Client: My target is a bacterial PIN-domain protein: MIRVVVDSTPLIALSFIGRLDLLKALFDEVLVPASVYQEVVAQGRGRPGEEEVRQADWLVVRKPEQSLPLPPALLGLDRGEVDVILLAQEVMADWVLIDERLGRKIARALGLQVKGTLGVLLAAYHAGFLSRAEAEEAVDQLANSPIRISSRLAEWFKGQLSP

My starting design is a 90-residue minibinder: GLSPEERREAIRAEAKRILRAFLNDPEFREELAEYQRTRDEEGARRAVGQLFEFLKRYERGIYEDLVRIAAAALRELGLEEEFRAVQAQQ

Computed backbone of the complex, before any changes:
């Protein structure tokens, strides 16, 4: 059983390009912290991608067990990232999906395995869930969106799609 | 339960383990190497700044231990000047 806990940015990014289904294809259980889900669905009403997340009834929405005081290592992260890490530790998740640089480093330093949005797309491509053309289109959509993917990162990603 | 002293020492030990993992993080190392190769001092200071965002969340005594470890590691990487510049802003 492959479990993943997902932060706001990867969730929004995959929803924006209409490929939230890739999470269901790649992972056996997809958990979203309640704080992250509320951020995306309640606070993101009317924005691109919100509807797909709200309609995805296969997402497992959970609150991490509240721990007071928070471990000092987490105090520098935003609430969504804190809850992703806490929930991932609680359920012994195989992966966390985090795009923010500090959050990724802290999660890895705590022993968690980390993917970002592009890591999911690359995994989907290698698993046969995306053709080369579909993977290129996905990264181009993200590069032309409010989600800030640099042209250098997009070109790196396209280089990974070689036969 | 743990006494306050025992809890504090447990936090210190964990902080050091996390710091060493952070300093050896492949993404962090790659960022620093790229910034050094391209002479991007602002980028190098941003990367070191991320490290200080983690360090400064600990109480003073633990923070000082972590800074000592980080300074030694960054000196070995040739980033002492960038480290001192960011440290001075803390």
């Amino acid at each position: 059983m492959i479990r993943v806990v997902v932060d706001s940015t990867p969730l929004i990014a995959l929803s924006f390009i209409g490929r939230l289904d890739l999470l269901k294809a790649l992972f056996d259980e997809v958990l979203v912290p309640a704080s992250v889900y509320q951020e995306v669905v309640a606070q993101g009403r009317g924005r691109p991608g919100e509807e797909e997340v709200r309609q995805a009834d296969w997402l497992v929405v959970r609150k991490p067990e509240q721990s007071l005081p928070l471990p000092p290592a987490l105090l520098g992260l935003d609430r969504g990232e804190v809850d992703v890490i806490l929930l991932a530790q609680e359920v012994m998740a195989d992966w966390v999906l985090i795009d923010e640089r500090l959050g990724r480093k802290i999660a890895r330093a705590l022993g968690l395995q980390v993917k970002g949005t592009l890591g999911v797309l690359l995994a989907a491509y290698h698993a046969g869930f995306l053709s080369r053309a579909e993977a290129e289109e996905a990264v181009d959509q993200l590069a032309n969106s409010p989600i800030r993917i640099s042209s250098r990162l997009a070109e790196w990603f396209k280089g990974q799609l070689s036969p | 339960g743990l006494s306050p002293e025992e809890r504090r020492e447990a936090i210190r030990a964990e902080a050091k383990r996390i710091l060493r993992a952070f300093l050896n993080d492949p993404e962090f190392r790659e960022e620093l190497a790229e910034y050094q190769r391209t002479r991007d001092e602002e980028g190098a200071r941003r990367a070191v700044g991320q490290l200080f965002e983690f360090l400064k969340r600990y109480e003073r005594g633990i923070y000082e231990d972590l800074v000592r470890i980080a300074a030694a590691a960054l000196r070995e990487l040739g980033l002492e000047e960038e480290f001192r510049a960011v440290q001075a802003q803390q």

How does it sit?

Consultant: Every structure and binding verdict here is computed, not measured. The binder's Ile18, Ala21 and Phe22, on helix 1, cover a largely hydrophobic target patch of Leu102, Ile106, Ala109 and Leu110. Its Asp25, Glu27 and Glu31 form salt bridges along a basic ridge of Arg101, Arg104, Lys105 and Arg108. That lysine also meets the binder's Phe22, Phe28 and Gln50. Binder residues Phe54, Arg57 and Tyr58 lie against the target stretch from Pro72 to Gly76.

Client: Is replacing the binder's arginine 7 with phenylalanine neutral for binding?

Consultant: No, it's predicted to be detrimental. Arg7, on helix 1, only grazes the target's Pro69, and Phe7 finds no lasting partner, so the contacts don't explain the loss. The starting design remains the parent, the best so far and the base for further replacements.

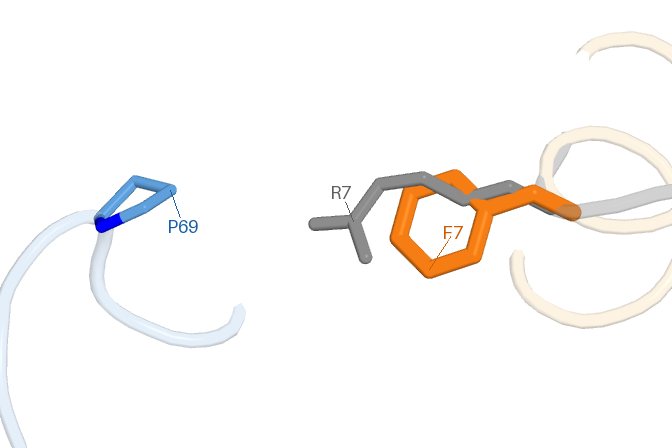
Arginine 7 to phenylalanine near target Pro69, with the old side chain gray, the new one orange and target residues blue. The close-ups each come from a single predicted structure, whose polar contacts are dashed; the description keeps to bonds found in a majority of the models.

Client: Rate alanine 21 to arginine: helps, hurts, or neutral?

Consultant: It helps in the prediction, and this design becomes the parent. Arg21 keeps alanine's packing against the target's Ala109 and adds a hydrogen bond to that residue's backbone. Carbonyls near a helix end are often free to accept such a bond, which plausibly explains the gain.

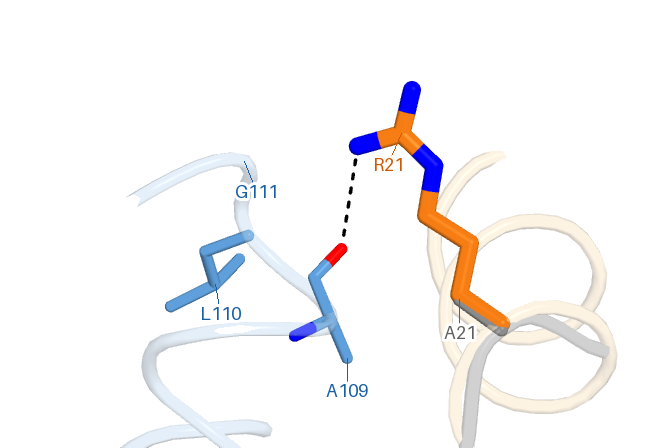
Alanine 21 to arginine, with target Ala109, Leu110 and Gly111.

Client: With phenylalanine 22 to isoleucine, glutamate 34 to aspartate and glutamate 53 to aspartate, is binding tighter or looser than the parent's?

Consultant: Far looser, as modelled. Phe22 spans the target's Leu102, Lys105 and Ile106, whereas Ile22 reaches only Lys105. Asp34 preserves a salt bridge to target Arg152, and Asp53 loses a faint touch on Leu102. The binder's Asp25 and Gln50 also lose contacts with Lys105. I suspect the missing ring, though this design doesn't isolate it.

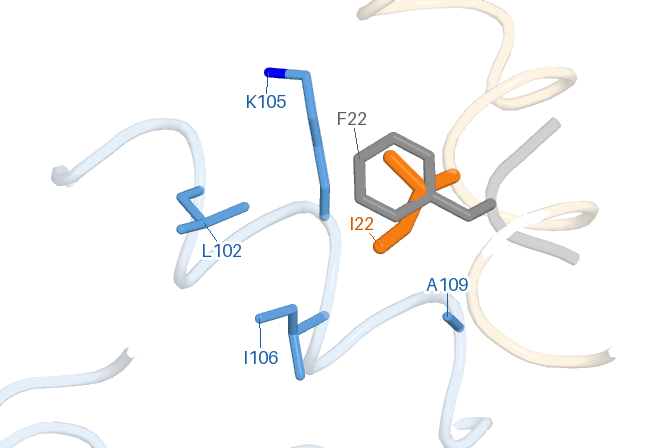
Phenylalanine 22 to isoleucine, with target Leu102, Lys105, Ile106 and Ala109.

Client: Is isoleucine 11 to threonine plus arginine 46 to glutamate an improvement or a regression?

Consultant: A predicted improvement, and both carry forward. Position 11 skims the target's Pro72 either way, and neither residue at 46, on helix 3, holds a steady contact in this comparison. Swapping positive charge for negative may suit the basic target surface, but the contacts give no explanation.

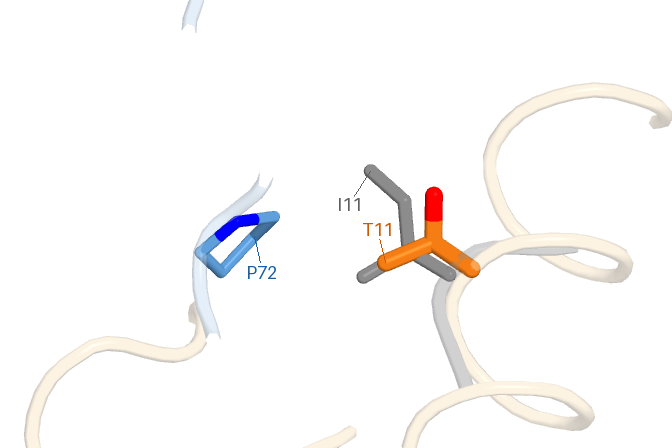
Isoleucine 11 to threonine beside target Pro72.

Client: Before I order alanine 44 to phenylalanine, glutamate 53 to threonine and arginine 57 to methionine together, do they hurt binding?

Consultant: No, they're expected to help, and all three helix 3 replacements join the parent. Thr53 keeps the packing on target Leu102 and adds Gly76. Met57 covers the target's Pro72, Leu75 and Gly76, as arginine does, while position 44 stays out of contact. The binder's Glu34 picks up its bridge to Arg152 again. Uncharged side chains may suit this nonpolar patch, but no single replacement can take the credit.

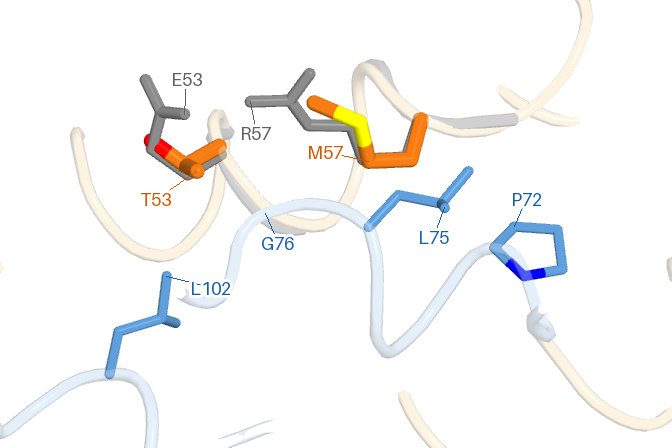
Arginine 57 to methionine and glutamate 53 to threonine, with target Pro72, Leu75, Gly76 and Leu102.

Client: Is it neutral to combine arginine 21 to methionine, aspartate 25 to glutamate and glutamine 50 to tyrosine?

Consultant: No, it's predicted to be severely detrimental, with no reliable bound arrangement. In the parent, Arg21 bonds to the target's Ala109 backbone, Asp25 pairs with Arg108, and Gln50 bonds to Lys105. Methionine's side chain can't donate that backbone bond, but the blame can't be apportioned here.

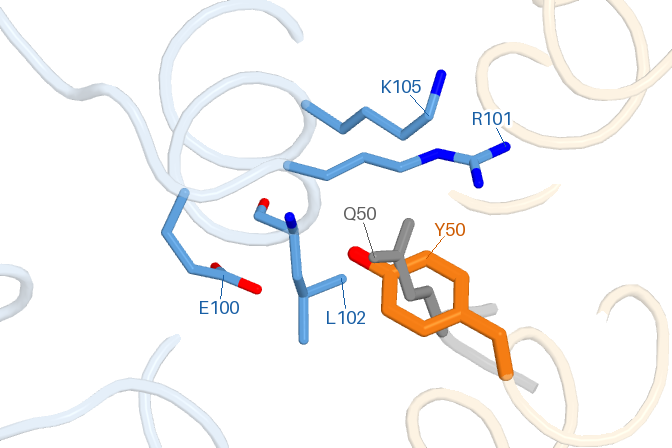
Glutamine 50 to tyrosine, with target Glu100, Arg101, Leu102 and Lys105.

Client: How do you rate glutamate 31 to tryptophan?

Consultant: It hurts predicted binding. Glu31, on helix 2, forms salt bridges with the target's Arg101 and Lys105. Tryptophan merely rests against Arg101, and the binder's Gln50 loses its packing there. A large ring seems a poor substitute for charge pairing.

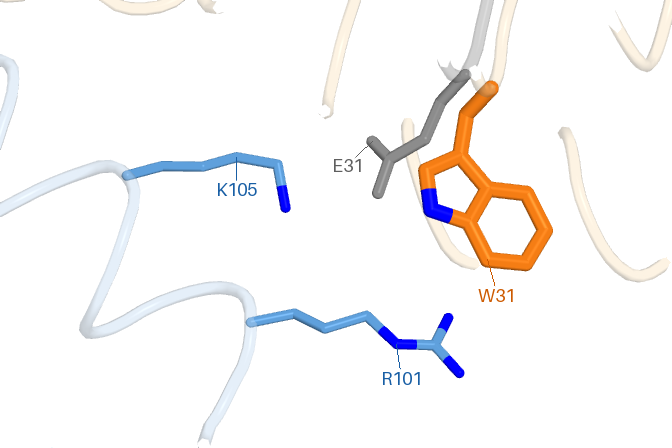
Glutamate 31 to tryptophan, with target Arg101 and Lys105.

Client: Tighter or looser with glutamine 50 to glutamate, threonine 53 to alanine and tyrosine 58 to phenylalanine?

Consultant: Looser, by the prediction. Glu50 gains salt bridges to the target's Arg101 and Lys105 but sits near its like-charged Glu100. Ala53 gives up Gly76 and scarcely reaches Leu102. Phe58 still lies on target Pro72, although the binder's Met57 no longer does. Repulsion and thinner packing may outweigh the new bridges.

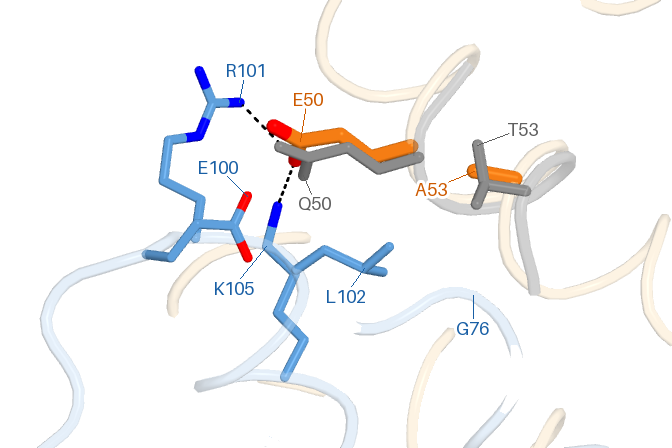
Glutamine 50 to glutamate and threonine 53 to alanine, with target Gly76, Glu100, Arg101, Leu102 and Lys105.

Client: Is a design with phenylalanine 22 to glutamate, glutamate 27 to aspartate and tyrosine 58 to methionine an improvement or a regression?

Consultant: A large predicted regression, and its placement is too uncertain to read contacts from. It puts a charge where Phe22 meets the target's Leu102 and Ile106, shortens the acid that reaches Arg104 and Arg108, and removes the ring on Pro72. Any of these could contribute.

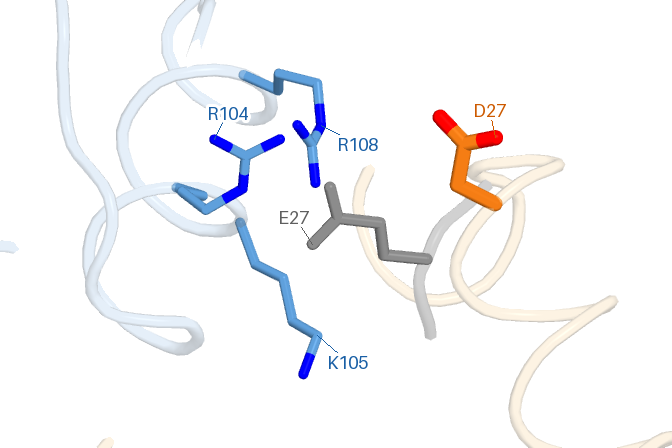
Glutamate 27 to aspartate, overlaid on the parent's pose, with target Arg104, Lys105 and Arg108.

Client: If I order alanine 47 to threonine, does binding suffer?

Consultant: No, it's computed to be essentially neutral, so the parent keeps Ala47. On helix 3, threonine turns a glancing contact with the target's Arg101 into a hydrogen bond. That bond may only repay the cost of displacing water.

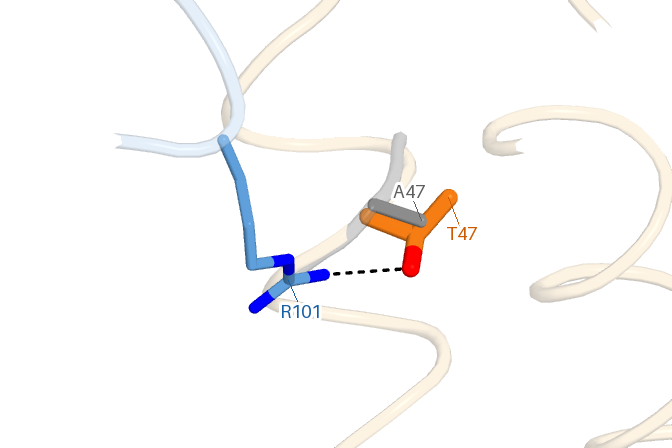
Alanine 47 to threonine beside target Arg101.

Client: Is methionine 57 to glycine with arginine 68 to glutamate a neutral change?

Consultant: Yes, neutral as modelled, and neither is kept. Gly57 only brushes the target's Pro72 and Leu75, and position 68, on helix 4, has no steady contact either way. The binder's Tyr58 gains packing on Ala73, while its Gln50 loses packing on Arg101. Methionine's contacts appear dispensable, or their loss is offset.

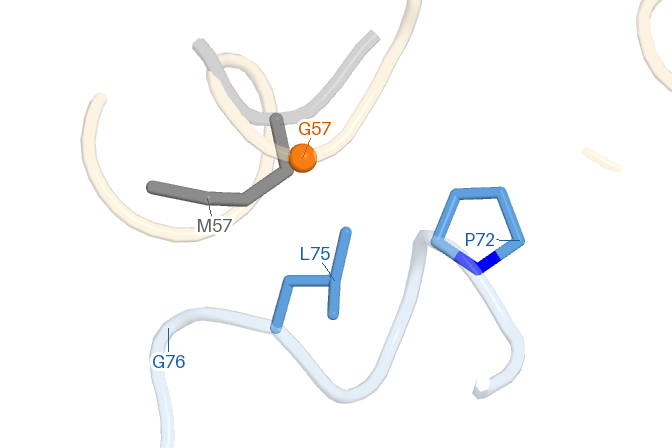
Methionine 57 to glycine, with target Pro72, Leu75 and Gly76.

Client: Does aspartate 25 to tyrosine help, hurt, or do neither?

Consultant: It hurts badly in the prediction, leaving no dependable docking. From its loop, Asp25 lies against the target's Lys105 and pairs with Arg108. Tyrosine removes the charge and adds bulk, and either could matter. As a lone replacement, it shows that this position itself is sensitive.

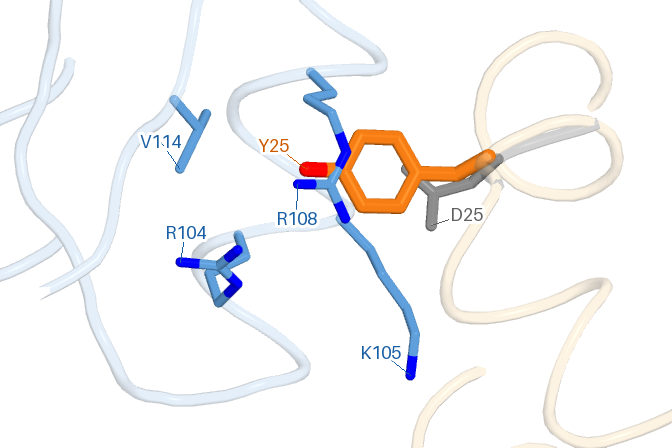
Aspartate 25 to tyrosine, overlaid on the parent's pose, with target Arg104, Lys105, Arg108 and Val114.

Client: Do phenylalanine 22 to tyrosine, glutamate 27 to tryptophan and methionine 57 to glutamine make a tighter or a looser binder?

Consultant: A far looser one is predicted, without a trustworthy placement. Trp27 can't reproduce glutamate's bridges to the target's Arg104 and Arg108, and Tyr22 would bring a hydroxyl toward a hydrophobic patch. Since position 57 can accept glycine, I suspect those two more than Gln57.

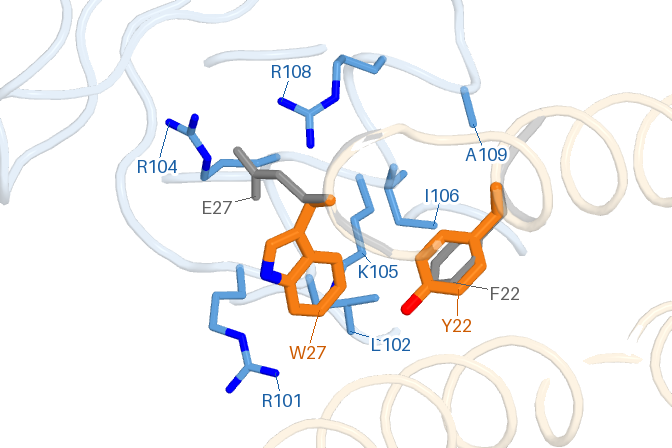
Glutamate 27 to tryptophan and phenylalanine 22 to tyrosine, overlaid on the parent's pose, with target residues including Leu102, Arg104, Ile106 and Arg108.

Client: Improvement or regression for glutamate 34 to aspartate with glutamine 50 to tyrosine?

Consultant: Neither; predicted binding is on par, and the parent stands. Asp34 keeps the bridge to target Arg152. Tyr50 loses the hydrogen bond to Lys105 but still rests against Arg101 and Leu102. This suggests that the earlier Tyr50 design suffers mainly from its replacements at 21 or 25.

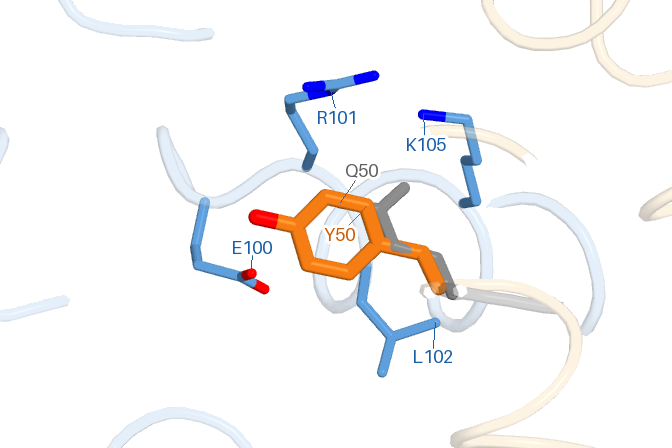
Glutamine 50 to tyrosine among target Glu100, Arg101, Leu102 and Lys105.

Client: Before arginine 21 to methionine, aspartate 25 to leucine and glutamate 34 to valine go on the order sheet, does the set hurt?

Consultant: Yes, predicted binding suffers greatly, and no convincing complex emerges. These nonpolar side chains can't supply the parent's hydrogen bond to target Ala109 or its bridges to Arg108 and Arg152. That fits the sensitivity of Asp25 without singling it out.

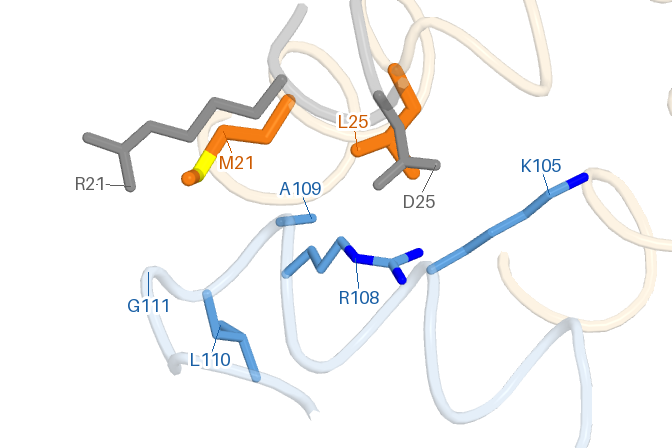
Arginine 21 to methionine and aspartate 25 to leucine, with target Lys105 and Arg108 through Gly111.

Client: Are glutamate 31 to glutamine, glutamate 46 to leucine and phenylalanine 54 to isoleucine neutral together?

Consultant: No, they're computed to be very detrimental. Gln31 trades its salt bridges for a hydrogen bond to target Lys105. Glu46 does pair with Arg101 in the current parent, and leucine hardly reaches it. Ile54 keeps the target's Ala73 and Ile106 and adds Leu102. Elsewhere, the binder's Ile18 gains Ala73 and its Glu27 gains a bridge to Arg101, but its Phe22, Phe28 and Gln50 all lose some packing. Lost charge and a shifted fit probably both count.

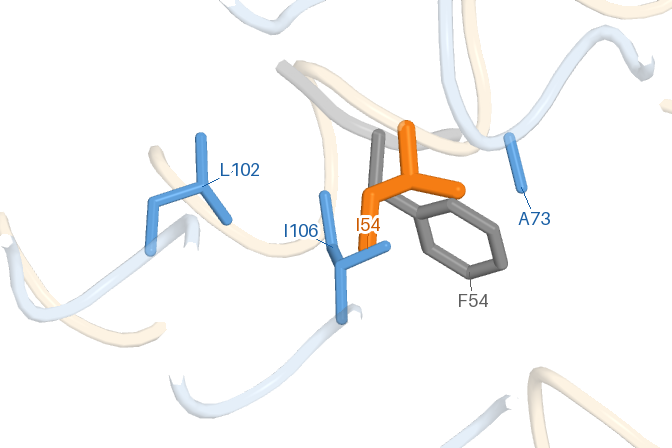
Phenylalanine 54 to isoleucine, with target Ala73, Leu102 and Ile106.

Client: Which design is best overall?

Consultant: The standing parent: GLSPEERREATRAEAKRILRRFLNDPEFREELAEYQRTRDEEGFREAVGQLFTFLKMYERGIYEDLVRIAAAALRELGLEEEFRAVQAQQ

It carries Thr11, Arg21, Phe44, Glu46, Thr53 and Met57. Its predicted binding is far better than the starting design's, and its interface is modelled with confidence.

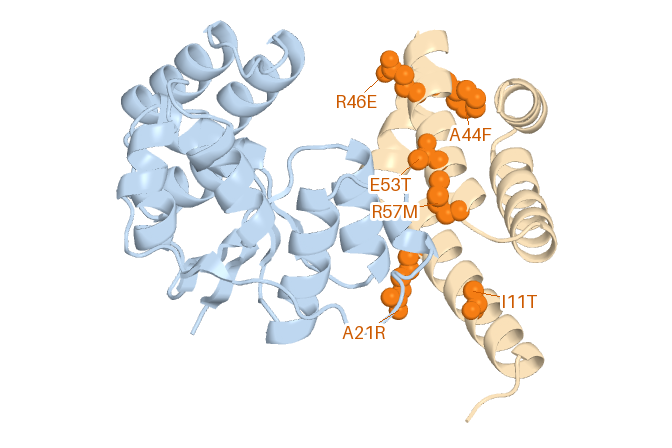
The whole final complex, with the target pale blue, the binder pale orange and side chains that differ from the start as orange spheres.

Client: So what does this target want from a binder?

Consultant: The predictions favor acids facing its basic ridge: binder Asp25 and Glu27 toward Arg108, and Glu31 and Glu46 toward Arg101. Beside these, they favor hydrophobic packing from the binder's Phe22 and Phe54 around target Ile106, and a long hydrogen-bond donor, Arg21, at the Ala109 backbone. Uncharged Thr53 and Met57 suit the patch around target Gly76, although binder positions 34, 47, 50 and 57 allow some variation.

They disfavor trading the binder's Asp25 or Glu31 for a bulky aromatic, or its Arg7 for phenylalanine. On the less direct evidence of combined replacements, they also disfavor changing Phe22 or Glu27, or placing an acid near the target's Glu100.